Minibinder variants against a fly serine protease gd N-terminal domain-containing protein

The target is a serine protease gd N-terminal domain-containing protein from the melanogaster group.

Target sequence, possibly a single domain of the protein: MSTTFWFYLYACFISVLAVYLPEHNCHSYFTYETMELEKTYIGVFTAHKSLLTSFYWEAEFSARGSIDQVDYLNPYPDNQECFKNIKRGNRAQMFVSFQNITSELPKLISFKLNGETLCSNEKYPPLSITTRVARRMAVDEIPIALTFRKRF

Starting minibinder, 69 residues: MPRRRERQRAQPPFQVTEEKLPTYDLIRRLLELYSQTDDEELREKIMDIVFSLEQELGALSDEQEKETD

Computed backbone of the complex, before any changes:
């Protein structure tokens, strides 16, 4: 196999590996994911409890450099499915999209839900920028009691 | 750099009014039916209808914030 061919494959492989995923201590409630079709990186949050109908999501990220890389919180995987999961009594999920990524993804440094701190971590060293995103949402409380009641 | 606070327009708070009471009664009845059936296809259709009715009511309250410094 020619050295030139191997070098070409190596160069392509390096460009795919250029983005670094930060270490974090929030694996029970947060994961970094890739959206397959768009090559977009996202961060997915999962509520620590089931059966919640009222949510105040708060997250902070630290990003290297001076450019904001964190978009708003959105229902995961979309608005309708997130709503249906909440109504079913499942753990709700939200996500952020990461933008303007060149080398390292933003590091999750704080995640709170309904005032409870679920995760914390240290910022990137300077030069870095901090972005806080938060979203308050609620659904009708009436349905959860009806959807859960099953007799044996 | 001055601190920037972005606030998107929040949807109206979830409120029950007299004009919306028949729709709330329908939602309650649909969710009762949901709780009484094991038919997965029926359960999915019920939730699609409930979602559409709650959107029509403006019932999903939503307030978003972003702050960068």

Every structure and binding effect described here comes from prediction, not measurement.

The first design, Glu54Lys + Gln64Ala, probably binds more loosely than the starting sequence. It reverses a charge in the binder's second helix and trims a polar side chain in its second strand to a methyl group. Neither sequence can be placed reliably on the target, so contacts cannot explain the difference. The start remains the parent, the best design so far and the base for the next substitutions.

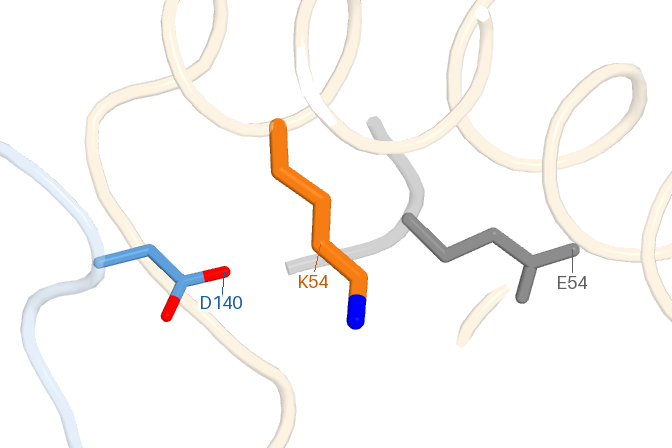
Glu54Lys near target Asp140, with the old binder laid onto the new pose, the old side chain in gray, the new one in orange and the target in blue. Each close-up shows one of several predicted models, with close polar atoms joined by dashes; only those that persist from model to model count as bonds in the text.

The Asp48Thr + Asp62Trp design has a higher estimated affinity than the parent, and it settles into a defined pose. Binder Thr48 hydrogen bonds to target Lys84, while Trp62, in the second strand, lies against target Arg135 and Met137. A broad indole ring plausibly suits those long side chains better than a small carboxylate, though the two substitutions cannot be judged separately. Both carry forward.

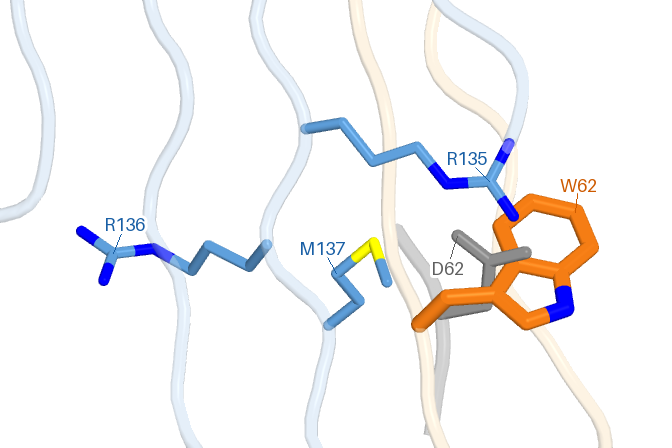
Asp62Trp beside target Arg135, Arg136 and Met137.

With Leu21Gln + Glu54Trp installed, the design is predicted to be an inferior binder. In the parent, Leu21 of the first helix rests on target Leu146 and Lys150, and binder Glu54 touches target Phe83 while forming a salt bridge with Lys87. The variant has no dependable pose, but giving up both a hydrophobic contact and a charge pair is a likely cost.

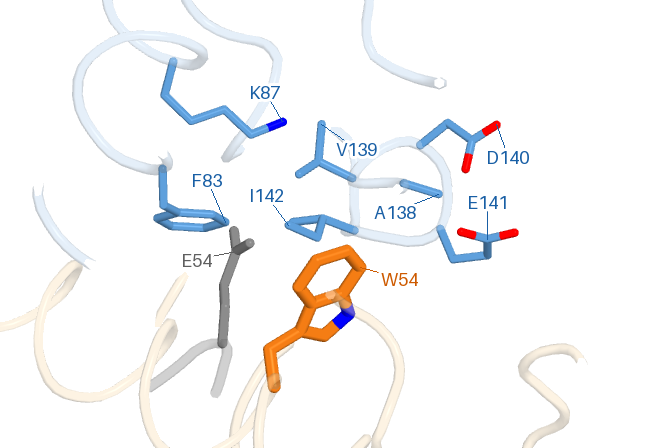
Glu54Trp with target Phe83, Lys87 and the stretch from Ala138 to Ile142.

Glu18Ser + Lys66Glu weakens predicted binding and leaves the binder's placement uncertain. The parent's Glu18 pairs with target Lys150. Its Lys66 pairs with target Asp68, hydrogen bonds to the Val70 backbone and lies along Tyr72, Thr131 and Val133. Serine cannot keep the first salt bridge, and glutamate would presumably turn the second into a repulsion.

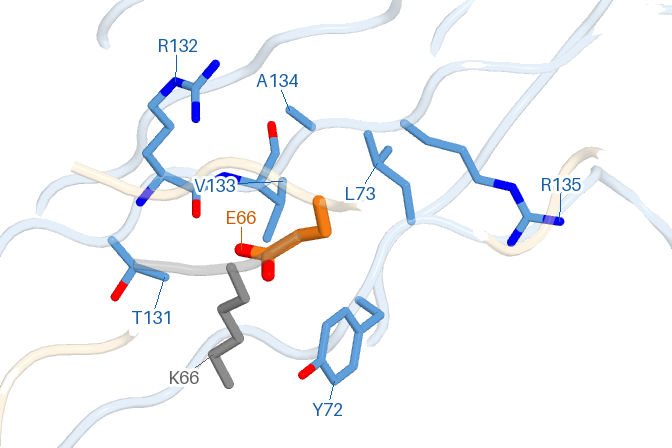
Lys66Glu laid onto the parent's pose, near target Tyr72, Thr131 and Val133.

With Tyr24Leu + Gln55Phe, the binder is expected to bind much more tightly. In the second helix, Gln55 only grazes target Asn79, whereas Phe55 sits against Asn79, Gln80 and Phe83. In the first helix, Leu24 keeps little of the tyrosine's contact with target Ile142. Elsewhere, binder Phe14 gains a backbone hydrogen bond to target Asp140 and contact with Ile142, and binder Phe51 reaches target Lys87. Binder Glu44 loses its salt bridges to target Lys84 and Arg88 but also escapes the like charge of Glu81. The gain may come from the new aromatic packing, from room made by the smaller leucine, or from both. This design becomes the parent.

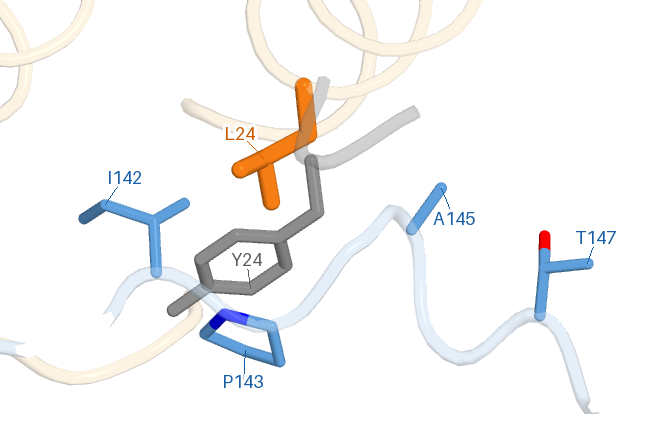
Tyr24Leu with target Ile142, Pro143, Ala145 and Thr147.

Due to Trp62Leu + Glu65Ile, the modelled interaction is badly undermined, and no clear pose remains. Leucine offers less surface than tryptophan to target Arg135 and Met137. The parent's Glu65 makes a backbone hydrogen bond with target Ala134 and a salt bridge with Arg132. Isoleucine generally suits a strand but cannot supply that charge, so either substitution could be costly.

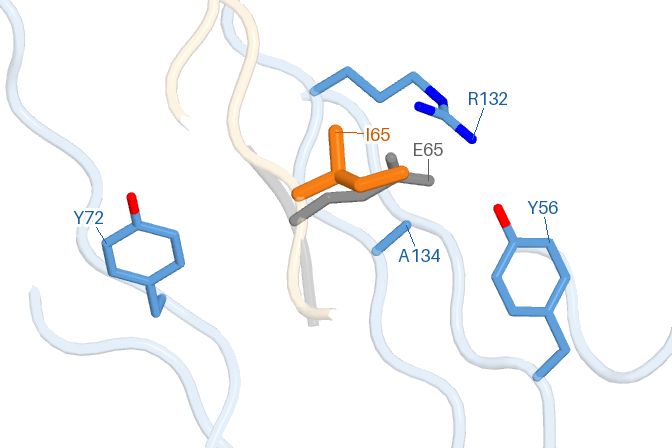
Glu65Ile with target Tyr56, Tyr72, Arg132 and Ala134.

Next is Pro13Arg + Ser52Asp, probably far looser than the parent. The original residues make only light contact, loop residue Pro13 with target Asp140 and helix residue Ser52 with target Gln80 and Lys84. The variant's pose is unresolved, and such slight contacts do not explain the drop. Proline may help shape the loop, or aspartate may fit poorly where the helices meet.

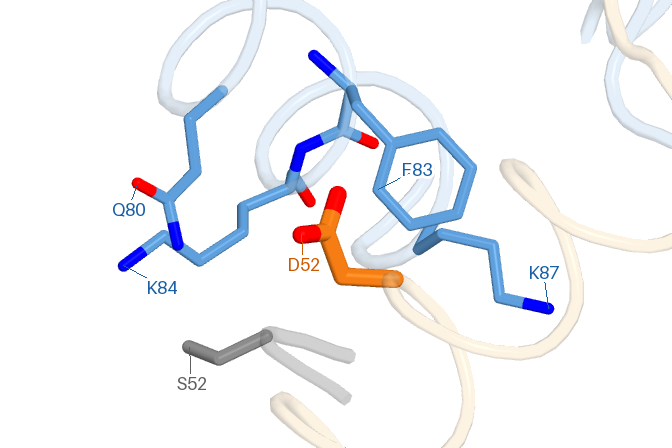
Ser52Asp laid onto the parent's pose, with target Gln80, Phe83, Lys84 and Lys87.

For Pro13Asn + Phe55Met, affinity is estimated to be far lower than the parent's, again without a trustworthy pose. Methionine is hydrophobic, but it is flexible and lacks the flat face that binder Phe55 presents to target Asn79, Gln80 and Phe83. This design also shares the loss of binder Pro13 with the previous one, so a floppier loop could contribute.

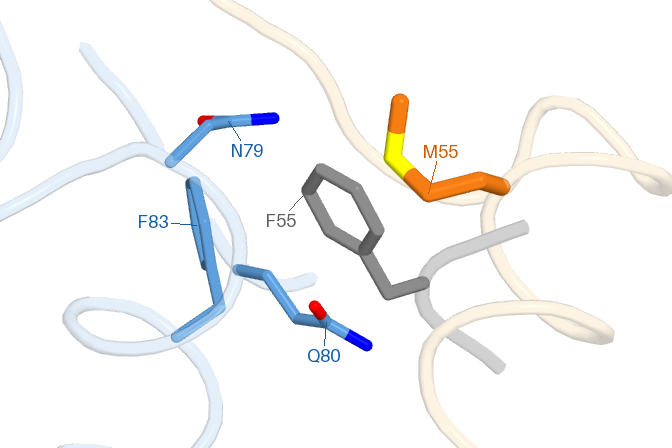
Phe55Met beside target Asn79, Gln80 and Phe83.

Carrying Glu6Thr + Lys66Ile, the design is predicted to be a much poorer binder. The parent's Glu6, in the first strand, hydrogen bonds to target Tyr72, which the shorter threonine may not reach. Isoleucine at binder position 66 offers carbon for packing but no amino group for target Asp68 or the Val70 backbone. These are inferences from the parent, since the variant cannot be positioned with confidence.

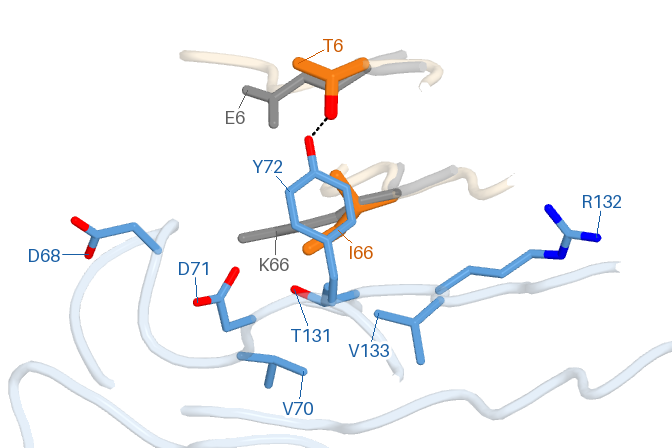
Glu6Thr + Lys66Ile with target Asp68, Val70, Tyr72, Thr131 and Val133.

Leu24Tyr + Gln64Ile sharply weakens computed binding. The restored Tyr24 leans on target Ile142 again. In the second strand, Ile64 keeps glutamine's packing against target Tyr72 and Arg135 but loses its hydrogen bond to Arg135. Binder Gln8, Arg28 and Ser61 also lose contacts with target Tyr72, Ile144 and Asp140, respectively. Both the missing amide and the bulkier tyrosine are plausible causes.

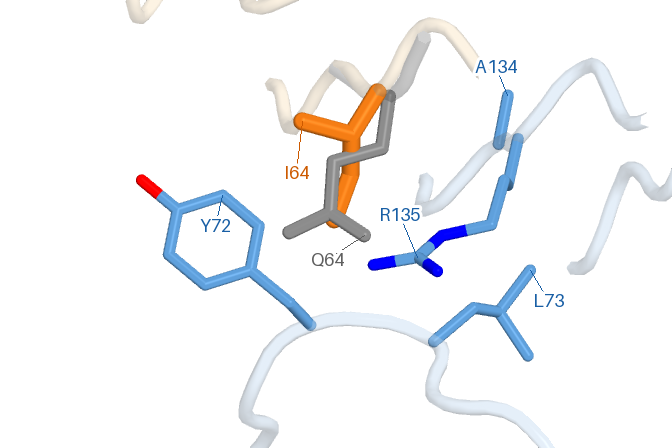
Gln64Ile with target Tyr72, Leu73, Ala134 and Arg135.

With Arg28Glu + Thr68Ser, the binder is expected to bind far less tightly. In the first helix, position 28 trades contact with target Ile144 for Phe148. At the end of the second strand, position 68 moves from target Asp68 and Ile129 to Ile67. Binder Lys66 and Asp69 gain hydrogen bonds to the target backbone, but Lys66 loses its salt bridge and Ser61 loses a bond to the backbone of target Ala138. The charge reversal or the smaller strand residue may be responsible, and the mixed contacts do not settle which.

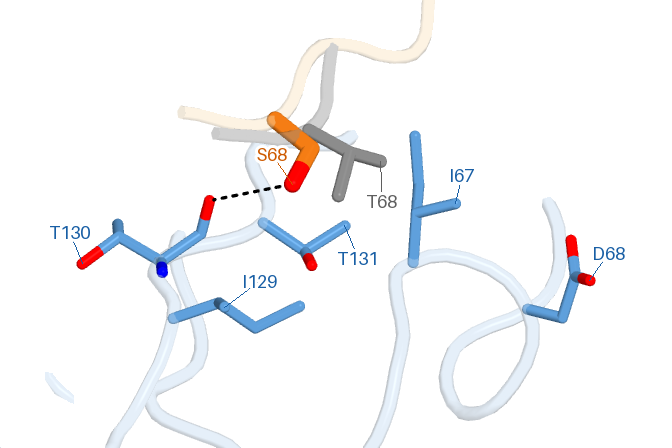
Thr68Ser with target Ile67, Asp68 and Ile129 through Thr131.

Ser61Gln + Glu67Phe undermines the predicted interaction. Both strand positions keep their backbone pairing, with target Ala138 and Arg132 respectively, and Gln61 still hydrogen bonds to target Asp140. However, serine's additional bond to the Ala138 backbone disappears, as does glutamate's salt bridge with Arg132. Binder Lys66 also parts from target Asp68. These polar losses seem to outweigh new contacts made by binder Glu6 and Thr68.

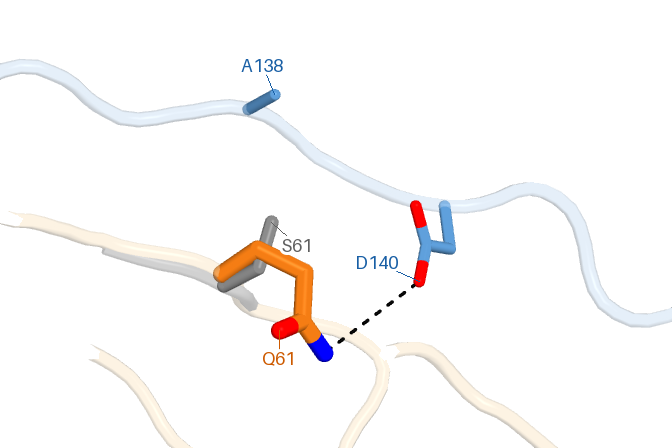
Ser61Gln beside target Ala138 and Asp140.

The Ser61Leu + Lys66Trp design probably binds much more loosely than the parent, and its position on the target is unclear. Leucine cannot make the side-chain hydrogen bonds that serine offers around target Ala138 and Asp140. Tryptophan has no charge for target Asp68 and may be too wide for the space lysine occupies along target Tyr72, Thr131 and Val133.

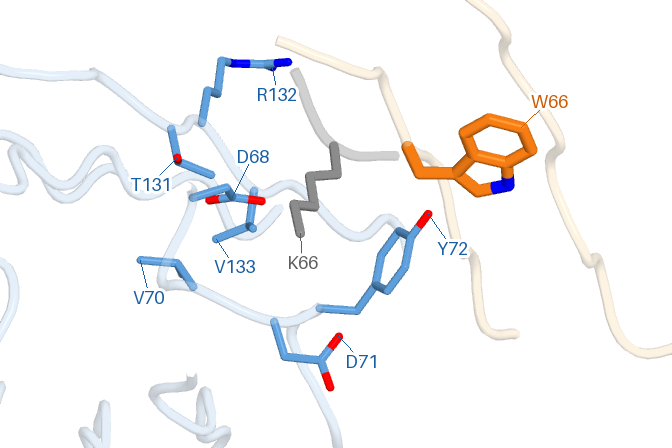
Lys66Trp laid onto the parent's pose, among target Asp68, Val70, Tyr72, Thr131 and Val133.

The affinity of Thr48Asp + Thr68Trp is estimated to be higher than the parent's. Where Thr48 hydrogen bonds to target Arg88, Asp48 forms salt bridges with both Lys84 and Arg88, a natural match for this basic patch. Trp68 leaves target Asp68 and Ile129 for Ile67. Binder Lys66 and Asp69 gain hydrogen bonds to the backbone of target Ile67 and Thr130, while Lys66 loses its salt bridge and binder Gln8 leaves target Tyr72.

A similar rearrangement accompanies Ser68 in a much lower-ranked design, so the movement alone is unlikely to explain the gain. The larger ring, the new charge pairs or both may do so. The return to Asp48 also suggests, without proving, that Trp62 drives the improvement in the second design. This variant becomes the parent.

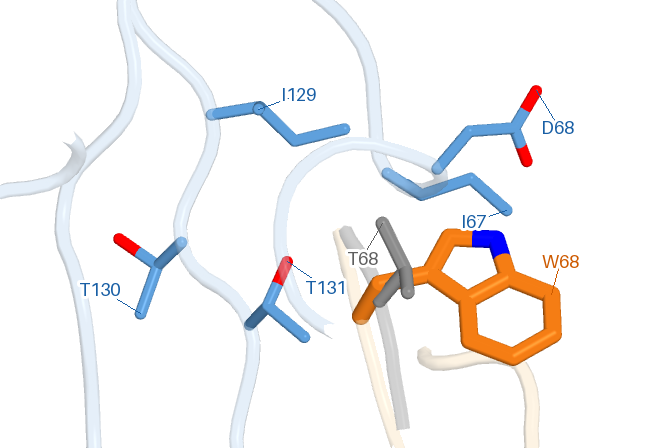
Thr68Trp with target Ile67, Asp68 and Ile129 through Thr131.

With Ser61Val + Gln64Met in place, the design is predicted to be a far inferior binder. Val61 keeps the backbone pairing with target Ala138 but loses serine's other hydrogen bonds to Ala138 and Asp140. Met64 still lies against target Tyr72 and Arg135, without glutamine's hydrogen bond, and binder Arg28 slips off target Ile144. Hydrophobic contact appears to be a poor exchange for polar bonds at these sites.

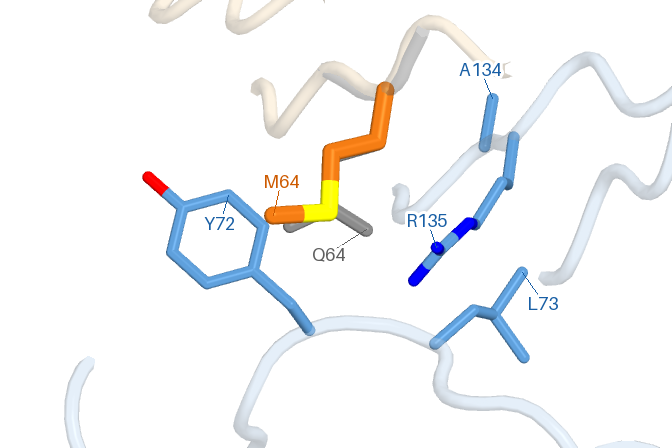
Gln64Met with target Tyr72, Leu73, Ala134 and Arg135.

Ala59Tyr + Leu60Val greatly weakens modelled binding. In the loop before the second strand, Tyr59 touches the same target residues as alanine, Phe83 and Ile142, and keeps the backbone bond with Asp140. Val60 still meets target Phe83 but, unlike leucine, falls short of Met137. Neighboring Ser61 loses hydrogen bonds to target Ala138 and Asp140, and binder Arg28 leaves target Ile144. Crowding at 59 or shorter reach at 60 could be unsettling the start of the strand.

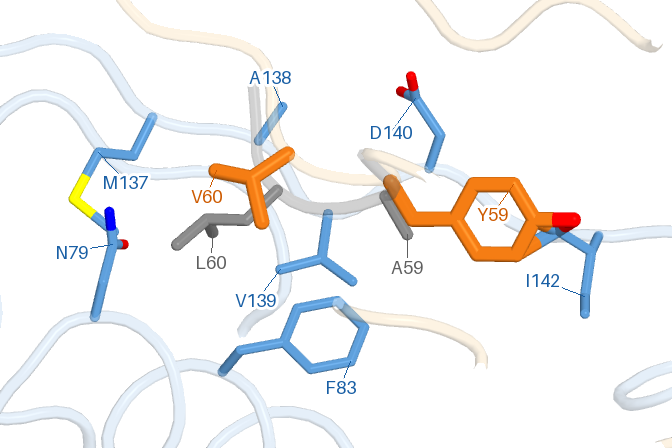
Ala59Tyr + Leu60Val with target Phe83, Met137, Asp140 and Ile142.

With Leu57Ala + Gln64Val, the binder is expected to hold the target much less tightly. Leu57, in the second helix, rests on target Ile142, whereas alanine finds no lasting contact. Val64, like isoleucine and methionine before it, keeps the packing but not the hydrogen bond to target Arg135. The pose shifts, with binder Phe14 leaving target Asp140, Ile142 and Pro143 as binder Glu44 pairs with target Lys84 and Arg88. Those salt bridges apparently do not repay the losses.

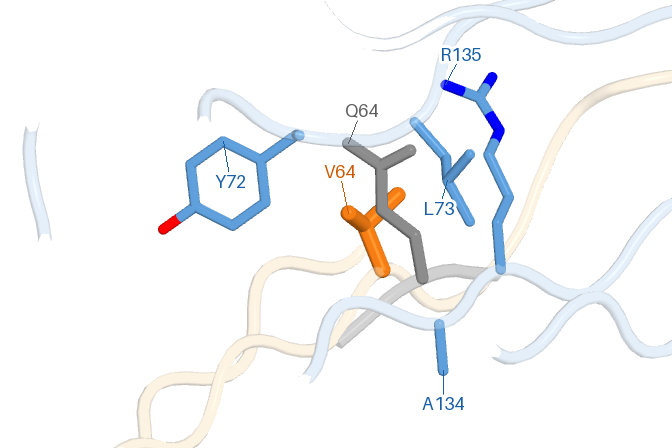
Gln64Val with target Tyr72, Leu73, Ala134 and Arg135.

Due to Phe55Trp + Asp69Glu, the computed interaction is severely undermined. Trp55 retains contact with target Asn79 but loses Gln80 and Phe83, suggesting that the larger ring does not fit. At the binder's tip, Glu69 keeps its backbone pairing with target Thr130 but lacks aspartate's extra hydrogen bond there. The pose shifts here too, moving binder Phe14 from target Asp140, Ile142 and Pro143 to Val139.

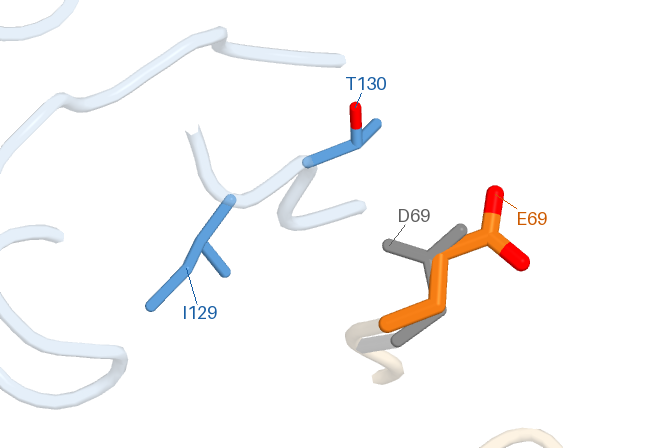
Asp69Glu beside target Ile129 and Thr130.

Phe55Val + Ala59Gly is probably far looser than the parent. Val55 reaches target Gln80 and Phe83 but not Asn79. Gly59 preserves the backbone bond with target Asp140 while losing alanine's contacts with Phe83 and Ile142. Binder Phe51 and Leu60 pick up some packing, and Asp69 loses a hydrogen bond to target Thr130. The smaller residues likely leave this region underfilled, and glycine may also loosen the loop.

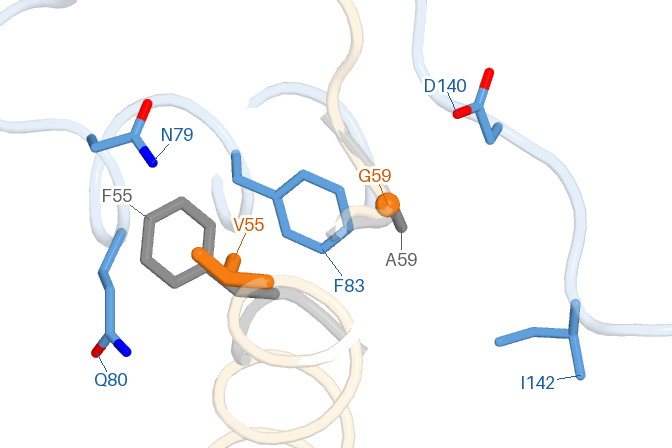
Phe55Val + Ala59Gly with target Asn79, Gln80, Phe83, Asp140 and Ile142.

The best design overall is the one produced by Thr48Asp + Thr68Trp. It differs from the start by Tyr24Leu + Gln55Phe + Asp62Trp + Thr68Trp, has a confidently modelled interface and is predicted to bind far better.

Its sequence: MPRRRERQRAQPPFQVTEEKLPTLDLIRRLLELYSQTDDEELREKIMDIVFSLEFELGALSWEQEKEWD

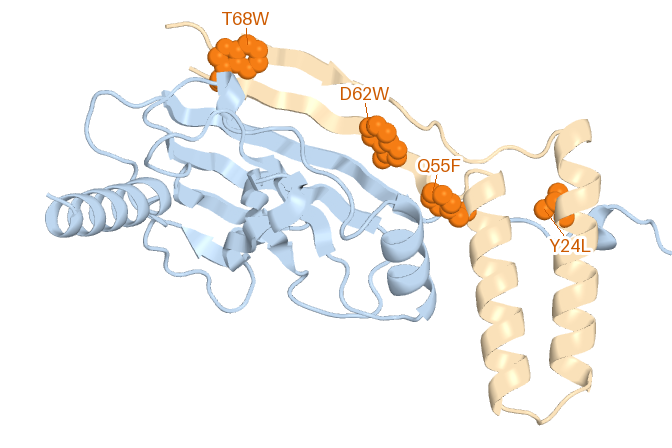
The whole final complex, with the target in pale blue, the binder in pale orange and the side chains that differ from the start as orange spheres.

Against this target, the predictions favor a binder that pairs a strand with the target backbone from Thr130 to Asp140 and sets a helix against the target helix around Phe83. Because the substitutions come in pairs, preferences at single positions are inferences.

The favored strand keeps polar side chains where the target offers partners. Binder Ser61 serves target Ala138 and Asp140, Gln64 hydrogen bonds to target Arg135, Glu65 and Glu67 pair with target Arg132, and Lys66 and Asp69 reach the target backbone. Large hydrophobic residues fit among them, with Leu60 on target Phe83 and Met137, Trp62 on target Arg135 and Met137, and Trp68 on target Ile67.

On the second helix, the predictions favor phenylalanine at 55, a small polar residue at 52, and acids at 48 and 54 facing target Lys84, Arg88 and Lys87. Binder Phe14, Leu57 and Ala59 cover target Ile142, and Arg28 lies on target Ile144 and Leu146. The top designs also keep proline at 13 and leucine at 24.

The changes to avoid are those seen in the lower-ranked designs: hydrophobic replacements for the strand's polar residues at 61 and 64 through 67, charge reversals at 28, 54 or 66, shorter side chains at 57, 60 or 62, and departures from the size and shape of Phe55 and Ala59.